# Nanobody swaps against a bacterial DUF2442 protein

The target was a bacterial DUF2442 domain-containing protein.

Target sequence: MQRSNTPPPDVKAVRITEKRLTFDLEDGRTISVPLACYPTLMLATPRERAHFEICHSSVHWPKLDCDISSDGLLRGAPEARKYAEKAWRNRCHPAPRLIPEMAGKA

Starting nanobody, numbered sequentially along the chain: QVQLQESGGGLVQPGGSLRLSCAASGFPYRFYFDSWVRQAPGEGREWVSVILWDVGVTYYVDSVKGRFTIARDNVKNTLYLLMDSLKSDDTAVYYCAKVRINDQGPEIKYWGQGTQVTVSS

Predicted complex (target, then binder):
């Protein structure tokens, strides 16, 4: 209906650190957001985060219930807070785990 | 050398309020989640709250939602737990803790000595 009905840009590459989620887009833009905006990814293990599939304008993490689109990232639409709470509950055993000995008192 | 020191615990009546503090030093600023964990006498440790302090997203165990607030002062490098409407079930030693996610999930890497909170009827 619009003079330009532009589809969301395709994702060229994804980078994830402990702090940030970054998409490189085929149109030449790079978008970087705090990883904490996507608690499902932030609370995932490093192995689960690293296992993703790029499909056109979307990125899918098959081990997670998580799909993120380039237009979602561009709009700045973080995961809803209720998903953050669910992700934490699903990840955390009710009893906190401690690293033996080496993790002792600060 | 890393250091965590909790303070602010004490004896309070049901319905009362407390503010716990945790001073941290020697930590890399952004490598860990900040959290509060508690342990009641004869019980295992329980998560209370976690903060993703770079964006302020917070999590609470269901039993404290609406009553407790986690907050962080990045200038003072101090973590807080504001506790309102305290109940006898909140009686425990409270620890602040630094958490990392590894391949087995969230794991407490460092914790302090703890501060006792006692809610007496």
């Amino acid at each position: 209906m619009q003079r330009s009905n532009t589809p969301p840009p395709d994702v060229k590459a994804v980078r994830i650190t402990e702090k940030r989620l970054t998409f490189d887009l085929e149109d030449g833009r790079t978008i970087s957001v705090p990883l904490a905006c996507y608690p499902t990814l932030m609370l995932a293990t490093p192995r689960e985060r690293a296992h993703f599939e790029i499909c056109h304008s979307s990125v899918h993490w098959p081990k997670l219930d998580c799909d993120i689109s380039s237009d979602g990232l561009l709009r700045g639409a973080p995961e809803a807070r209720k998903y953050a709470e669910k992700a934490w509950r699903n990840r955390c055993h009710p009893a906190p785990r401690l690293i033996p000995e080496m993790a002792g008192k600060a | 050398q890393v250091q965590l020191q909790e303070s602010g615990g004490g004896l309070v009546q049901p319905g009362g309020s407390l503010r716990l503090s945790c001073a941290a030093s020697g930590f890399p600023y952004r490598f860990y989640f900040d959290s509060w964990v508690r342990q009641a006498p004869g019980e295992g440790r329980e998560w209370v709250s976690v903060i993703l302090w770079d964006v302020g997203v917070t999590y609470y165990v269901d039993s404290v939602k609406g009553r407790f607030t986690i907050a962080r002062d990045n200038v003072k490098n101090t973590l807080y737990l504001l506790m309102d409407s305290l109940k006898s079930d909140d009686t425990a030693v409270y620890y602040c803790a630094k958490v990392r996610i590894n391949d087995q999930g969230p794991e407490i890497k460092y914790w302090g000595q703890g501060t006792q909170v006692t809610v007496s009827s």

All structures and changes in binding described here were computed, and none was checked by experiment.

1. Y59R in CDR2 with R100S in CDR3 was predicted to bind worse than the starting design. The binder's Y59 had rested against target E85 and W88, and its R100 had formed a salt bridge with target E18. The variant could not be placed reliably, so losing either the ring or the charge pair might have been responsible.

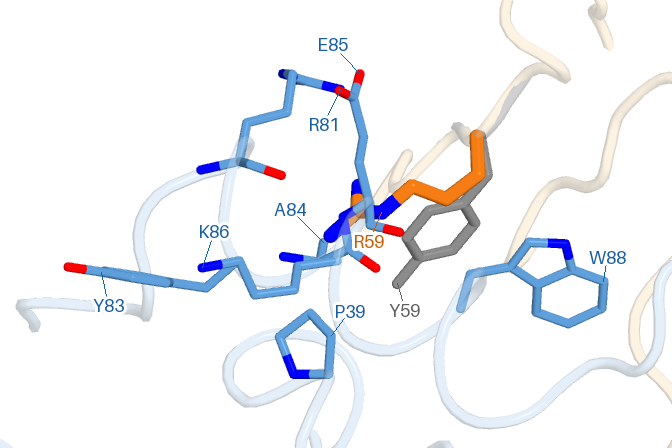
Y59R overlaid on the earlier pose near target E85 and W88, with the old side chain gray, the new one orange and target residues blue. Throughout, dashed lines are the polar contacts of just the one model drawn; some don't hold up in repeat predictions, and the text doesn't count them.

2. V57Y in CDR2 with G105H in CDR3 ranked lower. The valine had only grazed target R81 and A84, and the glycine target T45. Both swaps added bulk, but without a trustworthy pose the cause stayed unclear.

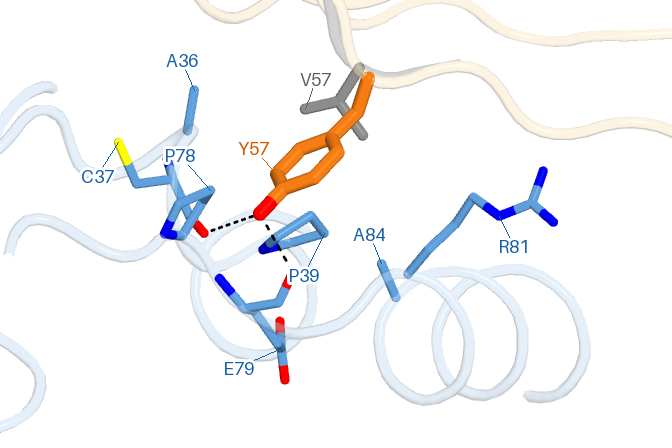
V57Y beside target P39, R81 and A84.

3. The CDR3 pair I101W and P106N was predicted to be deleterious. The isoleucine had lain against target L43, and the proline against target R91 and C92. The new pose was uncertain; tryptophan may have been too large, or the loop may have needed proline's rigidity.

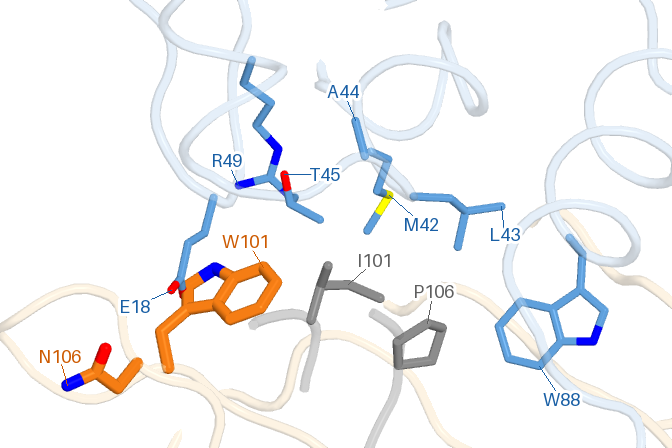
I101W and P106N overlaid on the earlier pose near target M42, L43 and W88.

4. L52W in CDR2 with K109I in CDR3 ranked about level with the start and was not kept. The leucine had contacted target A36 and M42, and the lysine target I99. Both replacements could in principle suit these nonpolar partners, but no dependable pose showed whether they did.

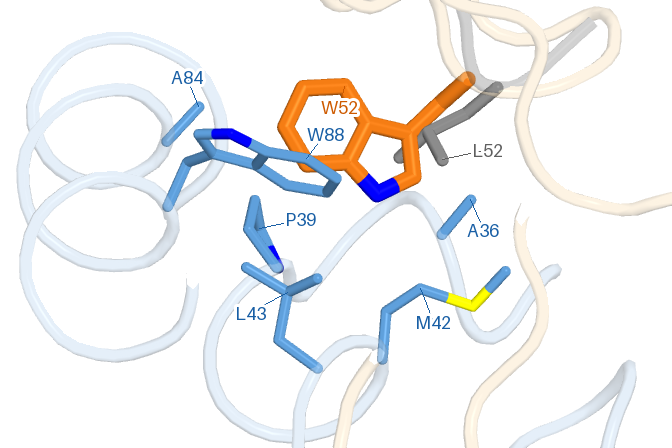
L52W among target A36, P39 and M42.

5. With I101L and P106Y, the nanobody was expected to be a weaker binder. The side chains facing target L43, R91 and C92 had changed again, and their new contacts could not be assigned. Losing the proline was common to this variant and the third, which made it a suspect.

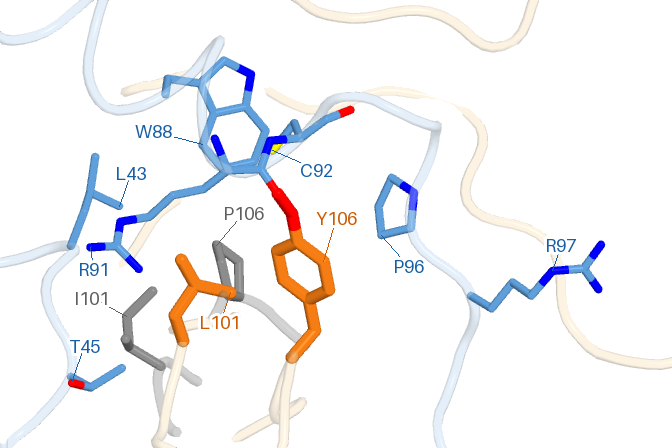
P106Y and I101L near target L43, R91 and C92.

6. V57F with I101V was predicted to bind better and became the current lead. Where valine had hardly reached the target, the binder's F57 lay against target P39, A84 and E85, while its smaller V101 kept the contact with target L43. The ring's added reach seemed the likelier explanation, although neither swap was tried alone.

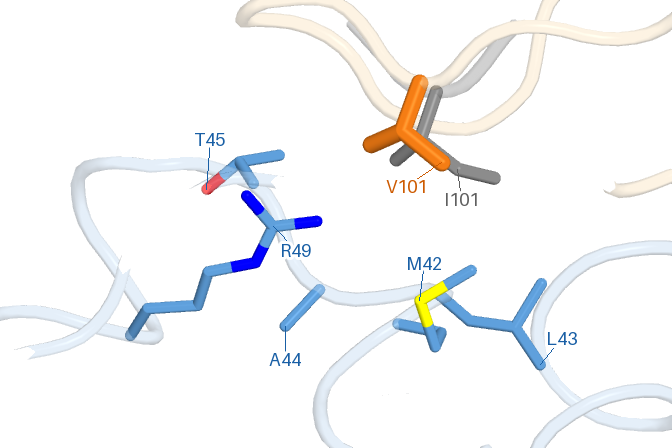
I101V beside target M42, L43 and T45.

7. F33V in CDR1 with R100S was predicted to be roughly neutral, leaving the current lead unchanged. Binder position 33 kept target M42 and W88 but lost L43, and serine gave up the salt bridge to target E18. Elsewhere, binder V55 and P106 picked up target P34 and L43, respectively, while binder T58 lost a hydrogen bond to target R81. Gains may have offset losses, and the salt bridge looked dispensable.

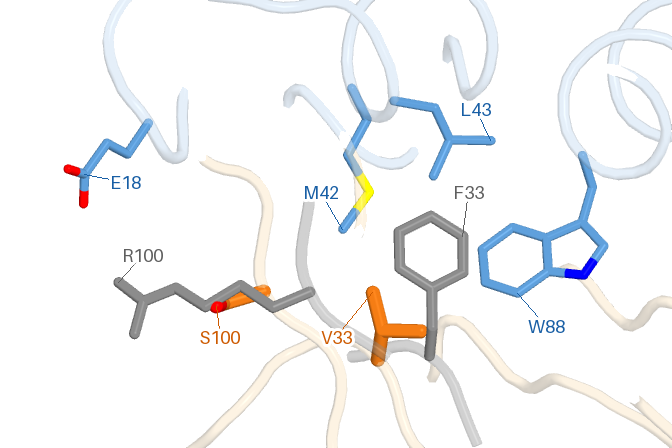
F33V and R100S with target E18, M42, L43 and W88.

8. E107V and K109R, both in CDR3, ranked higher and were carried forward. Binder E107 had paired with target R97 at the start, but in the current lead neither it nor K109 had a stable partner. The new valine settled against target R97 and I99, whereas the arginine only brushed I99. In the framework, V37 and W47 gained contact with target P96, and W47 hydrogen-bonded to the backbone of target C92. Replacing an idle charge with a nonpolar group plausibly helped seat this stretch of the target.

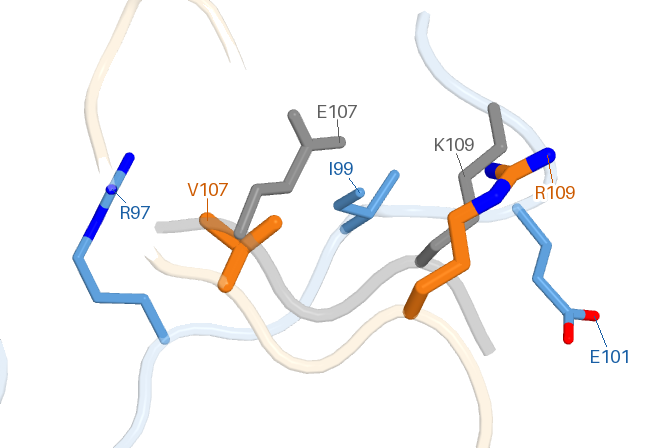
K109R and E107V beside target R97, I99 and E101.

9. L52F with G105N was predicted to bind far worse. The leucine had sat against target A36 and M42, with the glycine just reaching target T45, and no reliable pose emerged for the variant. Since the larger tryptophan had been tolerated at binder position 52 in another pairing, suspicion fell more on the glycine swap.

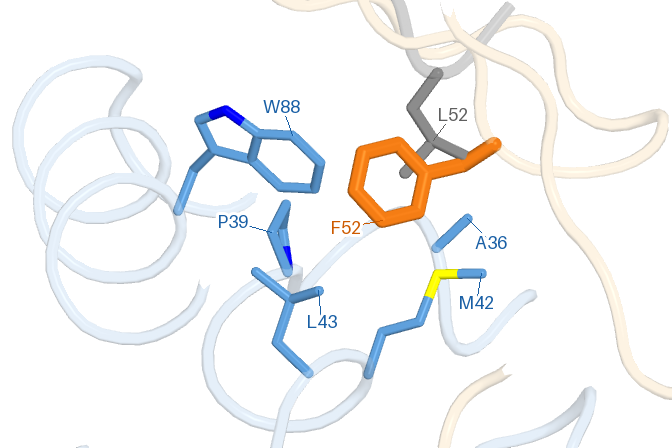
L52F among target A36, P39 and M42.

10. T58S in CDR2 with G105D ranked lower. Serine kept a hydrogen bond to target R81, and although threonine's backbone bond to that residue was lost, binder G56 made one instead. The aspartate only skimmed target R97. These small changes did not clearly explain the result; the loop may have needed glycine's backbone freedom.

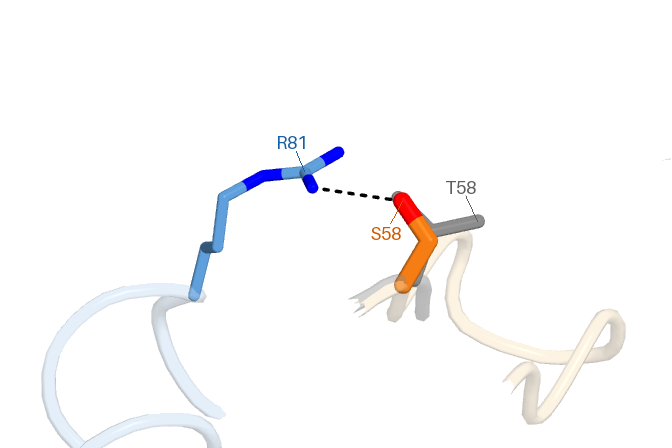
T58S beside target R81.

11. V55G in CDR2 with N102S in CDR3 was expected to give a weaker binder. Glycine lost the valine's hydrophobic contact with target A36 and C37, while binder position 102 remained peripheral, near target T45. Binder W47 and P106 also let go of target A95 and L43, respectively. New contacts from binder F31 and V101 apparently did not compensate.

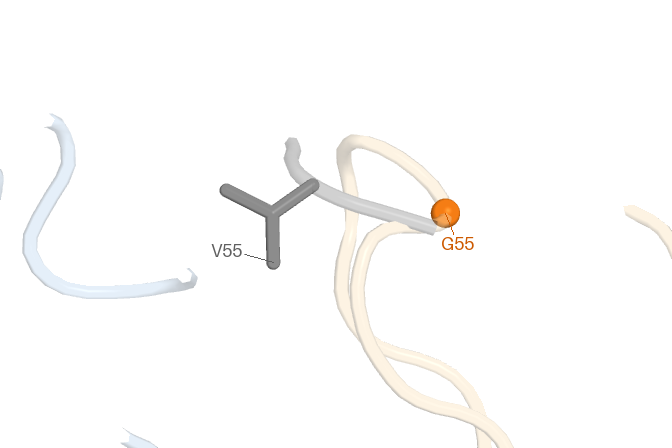
V55G, with the old binder overlaid on the new pose and no target residue near enough to draw.

12. Combining V55G with P106A was predicted to be strongly deleterious. Binder position 55 again lost its partners, and alanine touched target W88 and C92 where proline had reached L43, R91 and C92. Binder F33 lost target W88, and the hydrogen bond from binder W47 moved to target H93, though binder K65 gained a salt bridge with target E85. The steeper drop than in the previous variant suggested that the proline helped organize this region.

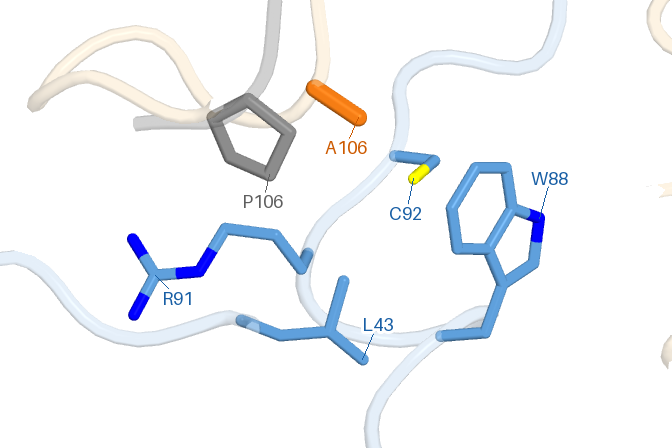
P106A among target L43, W88, R91 and C92.

13. The CDR3 swaps D103Y and P106W ranked far lower. The aspartate had been at the fringe, by target T45 and P46, whereas the proline had nestled against target L43, R91 and C92. The variant's placement was uncertain, but the result fitted a preference for a compact, rigid residue at binder position 106.

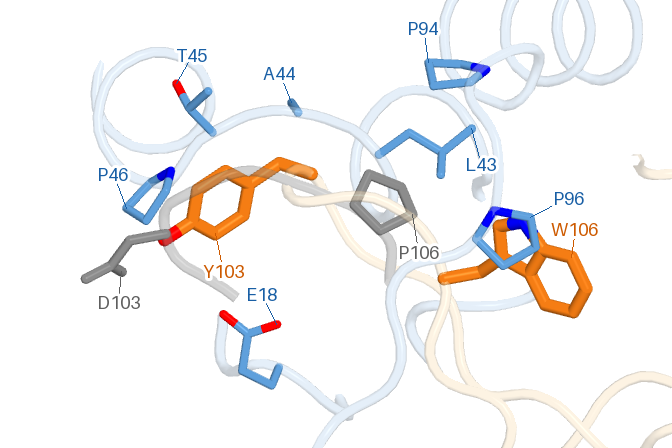
P106W and D103Y near target L43, T45 and P46.

14. A variant carrying Y32I in CDR1, D54F in CDR2, and R100G and R109K in CDR3 was predicted to bind better and became the current lead. Binder D54 had lacked a lasting partner, but F54 covered target P34, A36 and C37, a nonpolar patch suited to an aromatic ring. The isoleucine and restored lysine lightly touched target M42 and M102, respectively, and glycine gave up only a marginal contact with target E18. Binder V55 lost target A36, and binder F57 lost target P39. D54F offered the clearest structural explanation, but its share could not be separated from the others.

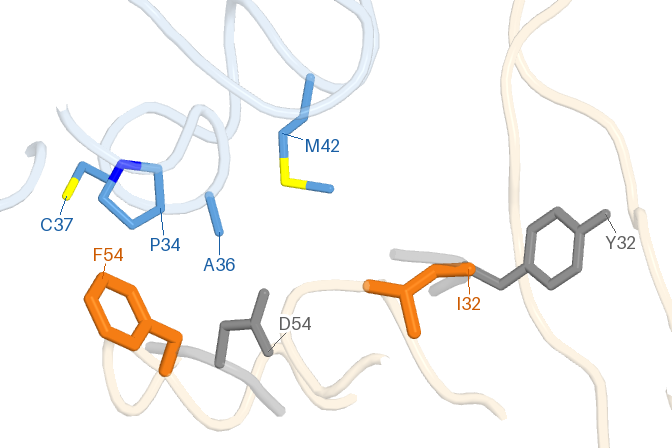
D54F and Y32I with target P34, A36, C37 and M42.

15. Y29G in CDR1 with G105R was expected to make a much weaker binder. Removing the tyrosine erased its contact with target K19. The arginine, replacing a glycine that had grazed target T45 and R91, brought positive charge close to target R97, and binder W47 lost packing against target C92. Both lost contact and repulsion could have contributed.

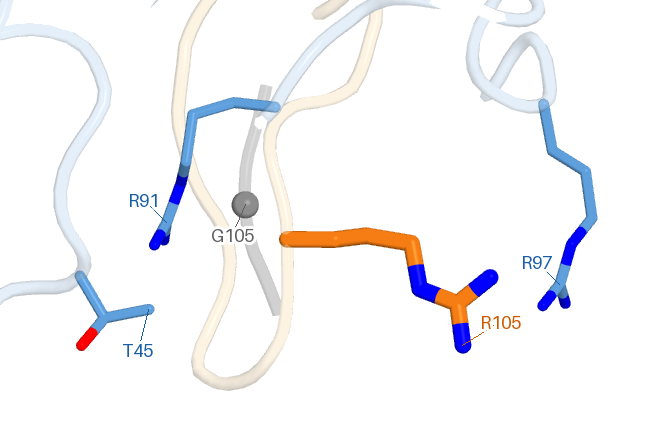
G105R near target T45, R91 and R97.

16. F31I in CDR1 with G105R ranked far lower. The phenylalanine had leaned on target A36, whereas isoleucine scarcely reached target M42. This time the arginine merely brushed target T45, so repulsion alone seemed an insufficient explanation. Binder W47 and V107 lost packing against target C92 and I99, respectively, consistent with a disturbed fit around CDR3.

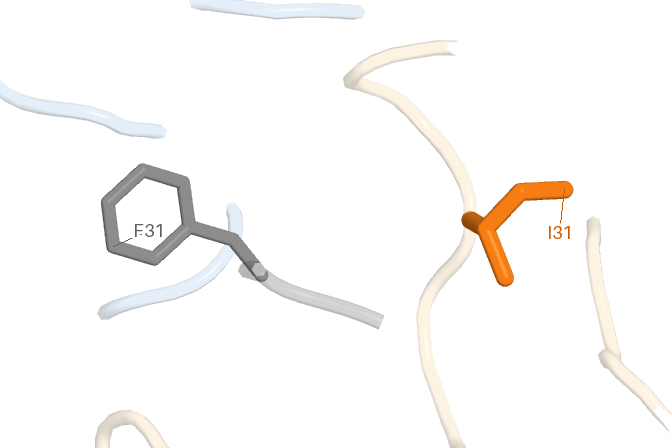
F31I, with the old binder overlaid on the new pose and no target residue within drawing distance.

The best design was variant 14, which carried Y32I, D54F, V57F, R100G, I101V and E107V relative to the start. It was predicted to bind far better than the starting nanobody, and its interface was modelled with moderate confidence.

Final sequence: QVQLQESGGGLVQPGGSLRLSCAASGFPYRFIFDSWVRQAPGEGREWVSVILWFVGFTYYVDSVKGRFTIARDNVKNTLYLLMDSLKSDDTAVYYCAKVGVNDQGPVIKYWGQGTQVTVSS

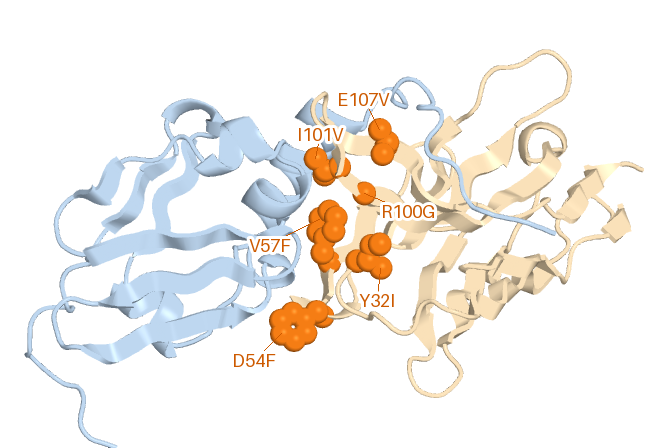
The whole final complex, with the target pale blue, the binder pale orange and side chains that differ from the start as orange spheres.

The predictions favored a broad, largely hydrophobic binding face. Aromatic F31, F33 and F54, with aliphatic L52, V55 and V101, covered the target's patch from P34 to L43. The binder's W47, F57 and Y59 laid rings along the target helix from A84 to C92, supported by binder V50 and a salt bridge from binder D62 to target R89. Nonpolar V107, I108 and W111 on the binder met target L98 and I99. Each improved variant put a hydrophobic side chain where the earlier residue had made little contact, while the binder's R100 salt bridge appeared expendable.

The predictions also favored keeping the binder's G105 and P106, since every variant replacing either ranked lower, as did those that removed the V55 side chain or the rings at 29, 31 or 59. Those swaps always came with others, so they mark changes to avoid without establishing the cost of any one alone.